# Nanobody design against a BLUF domain-containing protein from Croceicoccus

Target sequence: MSKFDRRDRVRQLLYTSKAVAGIVERDVRMIVGASQYRNSLDRITGILLFDGLRFMQFIEGSDVAVSSLMDRLYADVRHREVIVMHDAAAERRSFPIWSMRWVHLDNAHDARRHTITRMVPGTIDPGVRDQFYGFVAPG

Starting nanobody, numbered sequentially along the chain: QVQLQESGGGLVQAGGSLRLSCAASGSTVSDYTMGWYRQAPGKQRELVAVILIEGTNYADSVKGRFTISRDNAKNTVYLQMDSLRPEDTAVYYCNAITLDWGGDNYWGQGTQVTVSS

The two are predicted to dock like this:
Amino acid sequence: MSKFDRRDRVRQLLYTSKAVAGIVERDVRMIVGASQYRNSLDRITGILLFDGLRFMQFIEGSDVAVSSLMDRLYADVRHREVIVMHDAAAERRSFPIWSMRWVHLDNAHDARRHTITRMVPGTIDPGVRDQFYGFVAPG
Amino acid sequence: QVQLQESGGGLVQAGGSLRLSCAASGSTVSDYTMGWYRQAPGKQRELVAVILIEGTNYADSVKGRFTISRDNAKNTVYLQMDSLRPEDTAVYYCNAITLDWGGDNYWGQGTQVTVSS
């Protein structure tokens, strides 16, 4: 068993939200870039998806760090209607080297599904994986 | 850290104009996502206008009538409000949020705009 597997016990949280009107890809790119340092200091890892209208974010870290970030996300006026879809402990991180990986989903749904398969590890909680595929599904 | 102070509110007749100002101190407005929000009594606070990296965006109800702008030399954000309607009556708030996701939010104290018929 690798050292990384044993050292990545964390809280994992998945939410969706609606971007405020006018946010586009470059805004999200700047947001992600600005987030790398703060997330690294707090040992937050995960992935952010943006489809032009909605966010989905998978967040992992200590209970205190995740709680603090979620408090700030609920107050962040650049999105609304934050809905938590998964919140559980895990034995290891799914994105151990990513302070915030991000994906812009502006392609056809088949390309989006391929992107999820490539970017999301197969060892992630199955319920979370189902939510990622549900987010990119047609209709 | 950043402090925001709105001014320029008041009473105006329908069809009139007002210019709101949001003076910032303690930090530079260009380091934030800046916006204007409003809240009428008994209603939820709603976005009016925002300055984004790639431009500006407006609530549908104000498009073509309101203009947000920024003067970095004066460290000030403006909301020009034209063709005002009674339904624009609200307290208008300036907002600054740091660029990081889940950033720190700063609000002004608000300025009252009242549009009479």

The complex structures and the binding effects judged from them are computed, not measured.

## CDR2 and the middle of CDR3

Trial 1 combines L52R in the binder's CDR2 with L99P and N105H in CDR3, and predicted binding stays about the same. L52 rests against target G22, I23 and D27, while R52 keeps I23, forms a salt bridge with D27 and hydrogen-bonds to the A21 backbone. P99 adds contact with target A34, but H105 loses a hydrogen bond to the target's A75 backbone. Gains and losses may cancel, and the starting design remains the current lead.

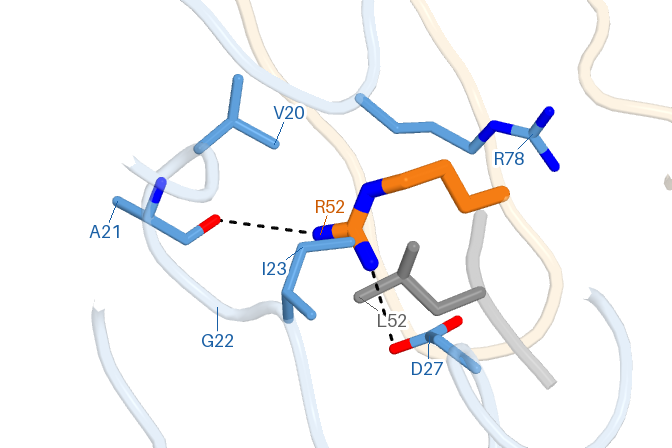
L52R near target A21, G22, I23 and D27, with the old side chain gray, the new one orange and target residues blue. The close-ups each come from a single predicted structure, whose polar contacts are dashed; the text follows the consensus of the predictions, so the two can differ.

Trial 2 makes the CDR2 change I53S, which is predicted to bind about as well as the current lead. Isoleucine lies against target R26, D27 and M30. Serine keeps the R26 contact and the backbone hydrogen bond to D27, and trades the remaining packing for a side-chain hydrogen bond to D27. The exchange appears even and is not kept.

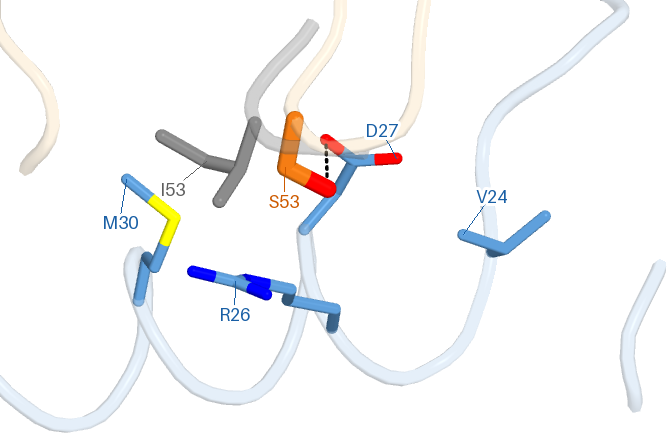
I53S beside target R26, D27 and M30.

Trial 3 introduces G102T in CDR3, and the variant is predicted to bind far worse. The glycine backbone hydrogen-bonds to target R72 and D76, whereas the threonine variant cannot be placed reliably on the target. A side chain that branches next to the backbone may suit this loop poorly, though there are no new contacts to check that against.

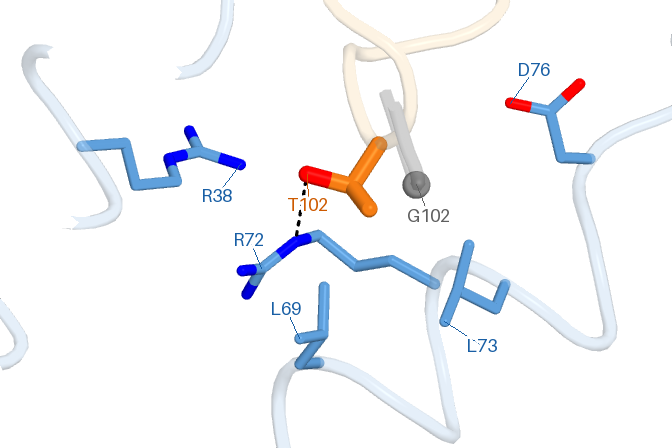
G102T with target R38, L69, R72, L73 and D76.

With L52S in CDR2, trial 4 is predicted to bind far worse. Serine makes no consistent contact where leucine covers target G22, I23 and D27, and neighboring binder I53 loses its backbone hydrogen bond to target D27. Position 52 seems to need a side chain large enough to reach this surface.

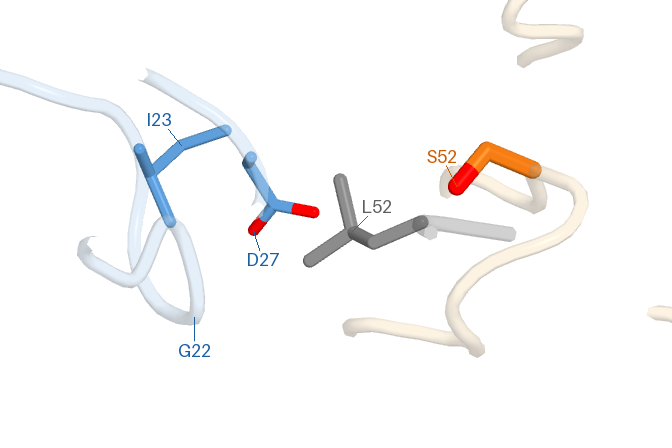
L52S facing target G22, I23 and D27.

Trial 5 tests W101N in CDR3 and is predicted to bind far worse. Tryptophan sits among target I31, F55, L73, D76, R78, H79 and M100, and hydrogen-bonds to Y15 and Q57. The variant has no dependable modelled position, so it is only an inference that asparagine is too short to anchor the loop in this pocket.

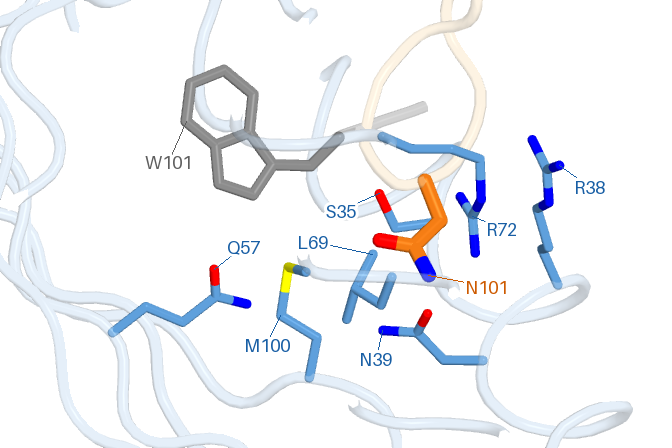
W101N laid onto the earlier design's pose, near target S35, Q57, L69 and M100.

## CDR3 along the target's R38 helix and 75–78 loop

Trial 6 makes the change I97R near the start of CDR3, and the design is predicted to bind better. Isoleucine touches target D76 and R78. Arginine stays against D76 and adds a hydrogen bond to the target's A75 backbone, while binder N105 loses its own bond there. Binder framework residue L47 also meets target V77. A long, positive hydrogen-bond donor plausibly suits a spot lined by an aspartate and backbone carbonyls. This design becomes the current lead.

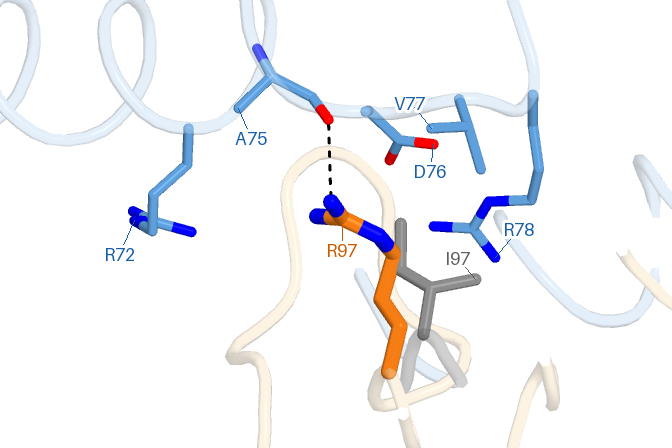
I97R alongside target A75, D76, V77 and R78.

Trial 7 brings W101Q into CDR3, giving a design predicted to bind far worse than the current lead. Glutamine still reaches target I31 and L73 and keeps the hydrogen bonds to S35 and Q57. It loses the bond to Y15 and contact with F55, D76, R78, H79 and M100, which probably leaves the pocket underfilled with nothing to compensate.

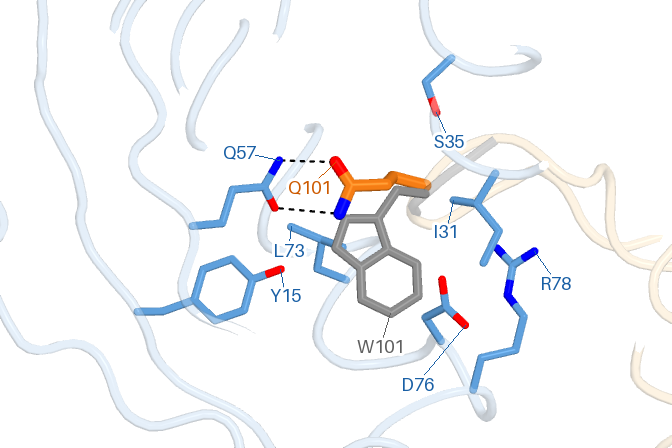
W101Q among target Y15, I31, S35, Q57 and L73.

In trial 8, the CDR3 changes R97Y, T98V and D100S are together predicted to bind far worse. Y97 lies against target D76 and R78 without the hydrogen bond to A75, and S100 lacks aspartate's salt bridge with target R38. V98 gains a backbone hydrogen bond to target R78. Either polar loss could matter, but this trial cannot separate them.

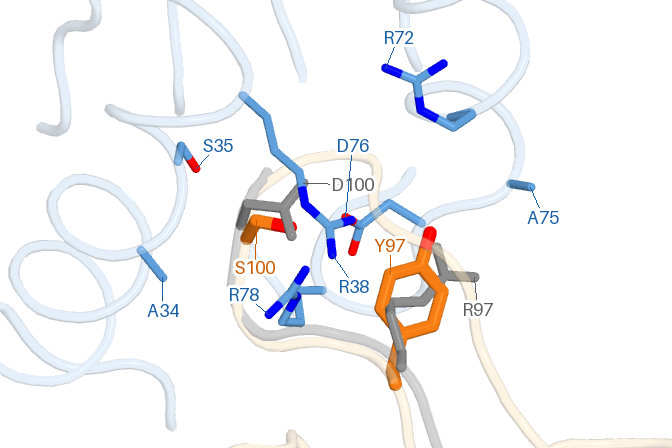
D100S and R97Y with target A34, S35, R38, A75, D76 and R78.

Trial 9 combines R97P, L99F and D100G in CDR3, and is predicted to bind far worse. In the current lead these positions bond to target A75, R78 and R38, respectively, but the variant yields no trustworthy complex. Proline restricts a backbone and glycine loosens it, so the loop may change shape, although no single change can be blamed.

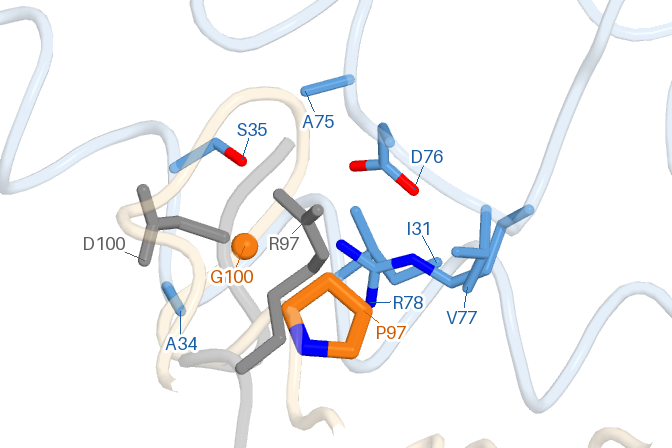
D100G and R97P near target A34, S35, A75, D76 and R78.

Trial 10 takes D100G alone, which is also predicted to bind far worse. Glycine preserves the backbone hydrogen bond to target R78 but gives up the salt bridge with R38 and the contacts with A34 and S35. This suggests that the aspartate side chain matters in itself, through its charge and its fit against the helix.

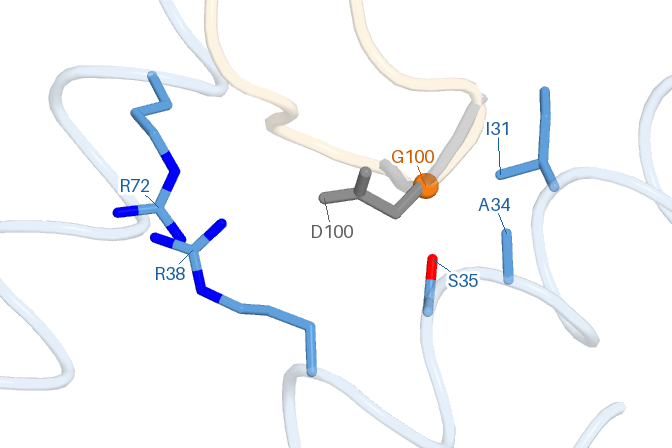
D100G beside target A34, S35 and R38.

## Charged contacts in CDR2 and CDR3

Trial 11 makes the CDR2 change E54Q, and the variant is predicted to bind worse. Both side chains touch target V24, but only glutamate forms a salt bridge with target R26. Since glutamine is nearly the same size, the missing charge is the likely cause.

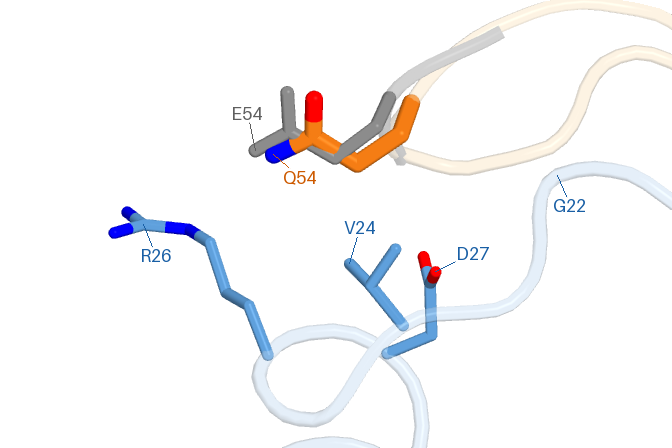
E54Q next to target V24 and R26.

The CDR3 changes L99F, G103I and D104S make up trial 12, which is predicted to bind far worse. In the current lead, L99 bonds through its backbone to target R78, G103 only grazes the target, and D104 pairs with target R38. No reliable binding arrangement emerges for the variant, leaving added bulk and lost charge as possible explanations.

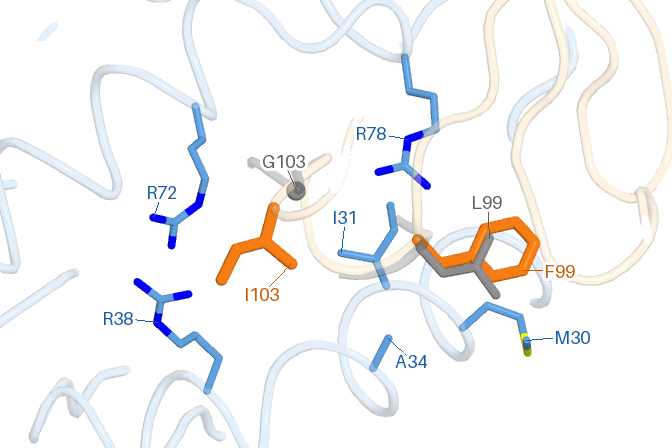
L99F and G103I with target M30, A34, R38, R72 and R78.

Trial 13 tests D104V in CDR3 and is predicted to bind far worse. Aspartate forms a salt bridge with target R38, which valine merely brushes. Together with trial 10, this suggests that R38 is best met by acidic side chains at both binder positions 100 and 104.

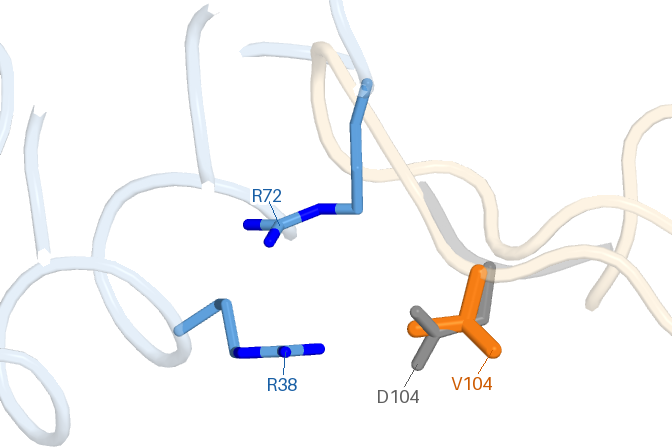
D104V near target R38 and R72.

With R97F in CDR3, trial 14 is predicted to bind worse. Phenylalanine contacts target D76 and R78, much as the original isoleucine does, but cannot make arginine's hydrogen bond to the A75 backbone. Bulk alone appears a poor substitute for polar contact here. The current lead still carries only I97R.

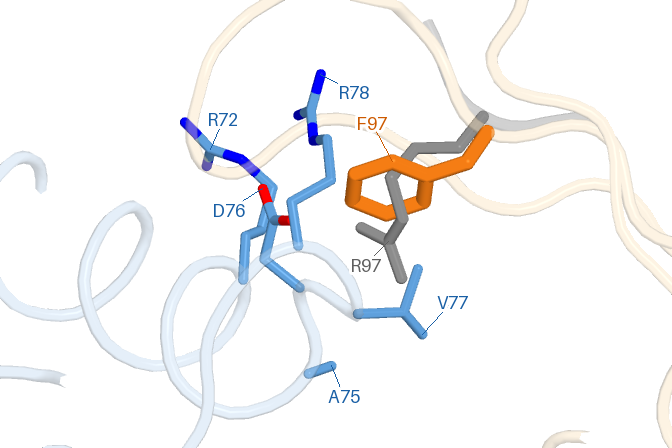
R97F alongside target A75, D76 and R78.

## The target's pocket and flanking loops

Trial 15 joins I53S in CDR2 with W101Q and G102M in CDR3, and the combination is predicted to bind better. S53 adds a side-chain hydrogen bond to target D27 and contact with R26. Q101 fills less of the pocket than tryptophan but holds on to target I31, S35, Q57, L73 and M100. M102 lays a flexible, nonpolar side chain against target R38, S68, L69 and R72, where glycine has none to offer. Binder R97 also trades its A75 hydrogen bond for a salt bridge with target D76, and binder G103 gains a backbone hydrogen bond to target R72.

Alone, I53S makes little predicted difference and W101Q is far worse. Methionine, which unlike threonine is unbranched, may make up for the lost tryptophan packing, or the smaller glutamine may give it room. G102M is never tested alone, so the credit belongs to the combination, which becomes the current lead.

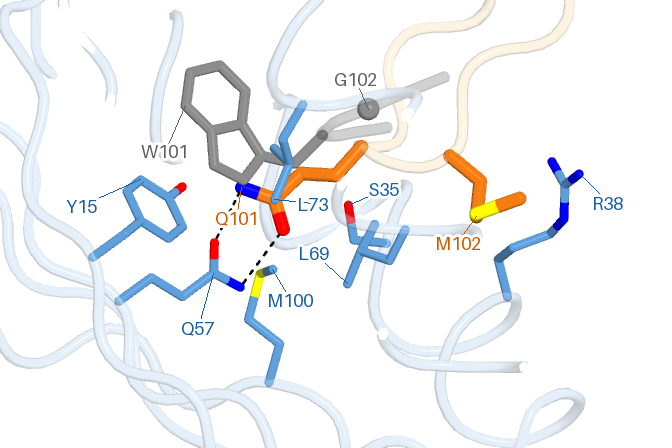
W101Q and G102M among target S35, R38, Q57, L69, L73 and M100.

Trial 16 introduces L52F in CDR2, and the design is predicted to bind better. Phenylalanine keeps leucine's contacts with target G22 and I23 and extends to V20 and R78, although binder E54 loses contact with target R26. The broad ring probably covers more of this surface, which fits the poor result with serine. L52F is carried into the current lead.

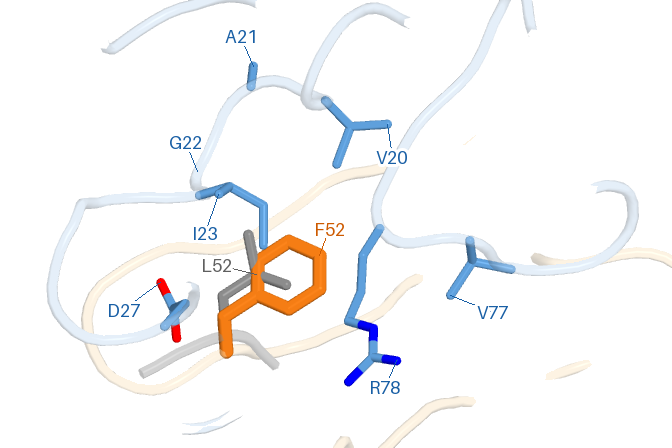
L52F facing target V20, G22, I23 and R78.

Trial 17 applies R97F to the CDR3 of this design, and it is predicted to bind far worse. R97 here forms a salt bridge with target D76, despite lying close to the like-charged R78. The variant cannot be positioned with confidence. Losing that salt bridge might explain why the penalty exceeds the one in trial 14, and the change is dropped.

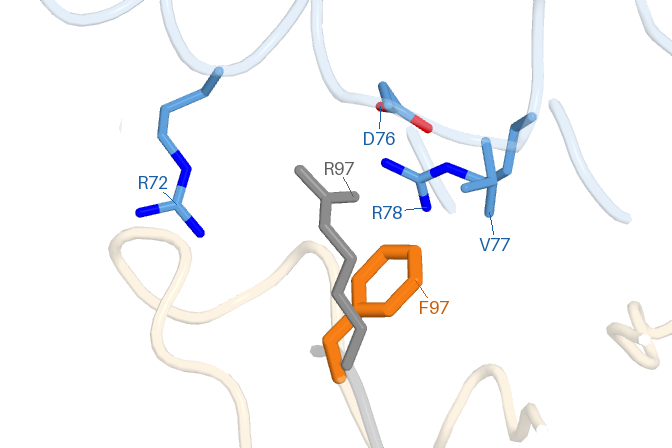
R97F laid onto the earlier design's pose, near target R72, D76, V77 and R78.

## The whole interface

The best design comes from trial 16 and carries L52F, I53S, I97R, W101Q and G102M. It is predicted to bind far better than the starting nanobody, and its interface is modelled with confidence.

Final sequence: QVQLQESGGGLVQAGGSLRLSCAASGSTVSDYTMGWYRQAPGKQRELVAVIFSEGTNYADSVKGRFTISRDNAKNTVYLQMDSLRPEDTAVYYCNARTLDQMGDNYWGQGTQVTVSS

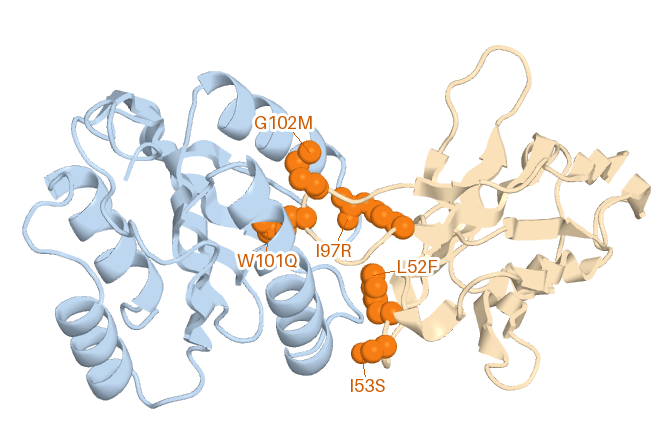
The final complex, with the target pale blue, the binder pale orange and side chains that differ from the start as orange spheres.

The predictions favor a CDR3 that complements the target's charges, with aspartates at binder positions 100 and 104 for target R38, and arginine at 97 for target D76. In the middle of the loop they favor well-filled space. Binder W101 with G102 provides this, as does Q101 with M102, which reaches both target Q57 and the S68–R72 helix and fares better in a design that also has S53.

In CDR2, they favor a large side chain at 52, with phenylalanine the best of those tried against target V20, G22, I23 and R78. Binder position 53 accepts isoleucine or serine beside target D27. Glutamate is preferred to glutamine at 54, although its salt bridge with target R26 is absent from the final model.

They argue against serine at binder position 52, phenylalanine at 97, threonine at 102, removing the acidic side chain at 100 or 104, and shrinking W101 without accompanying changes.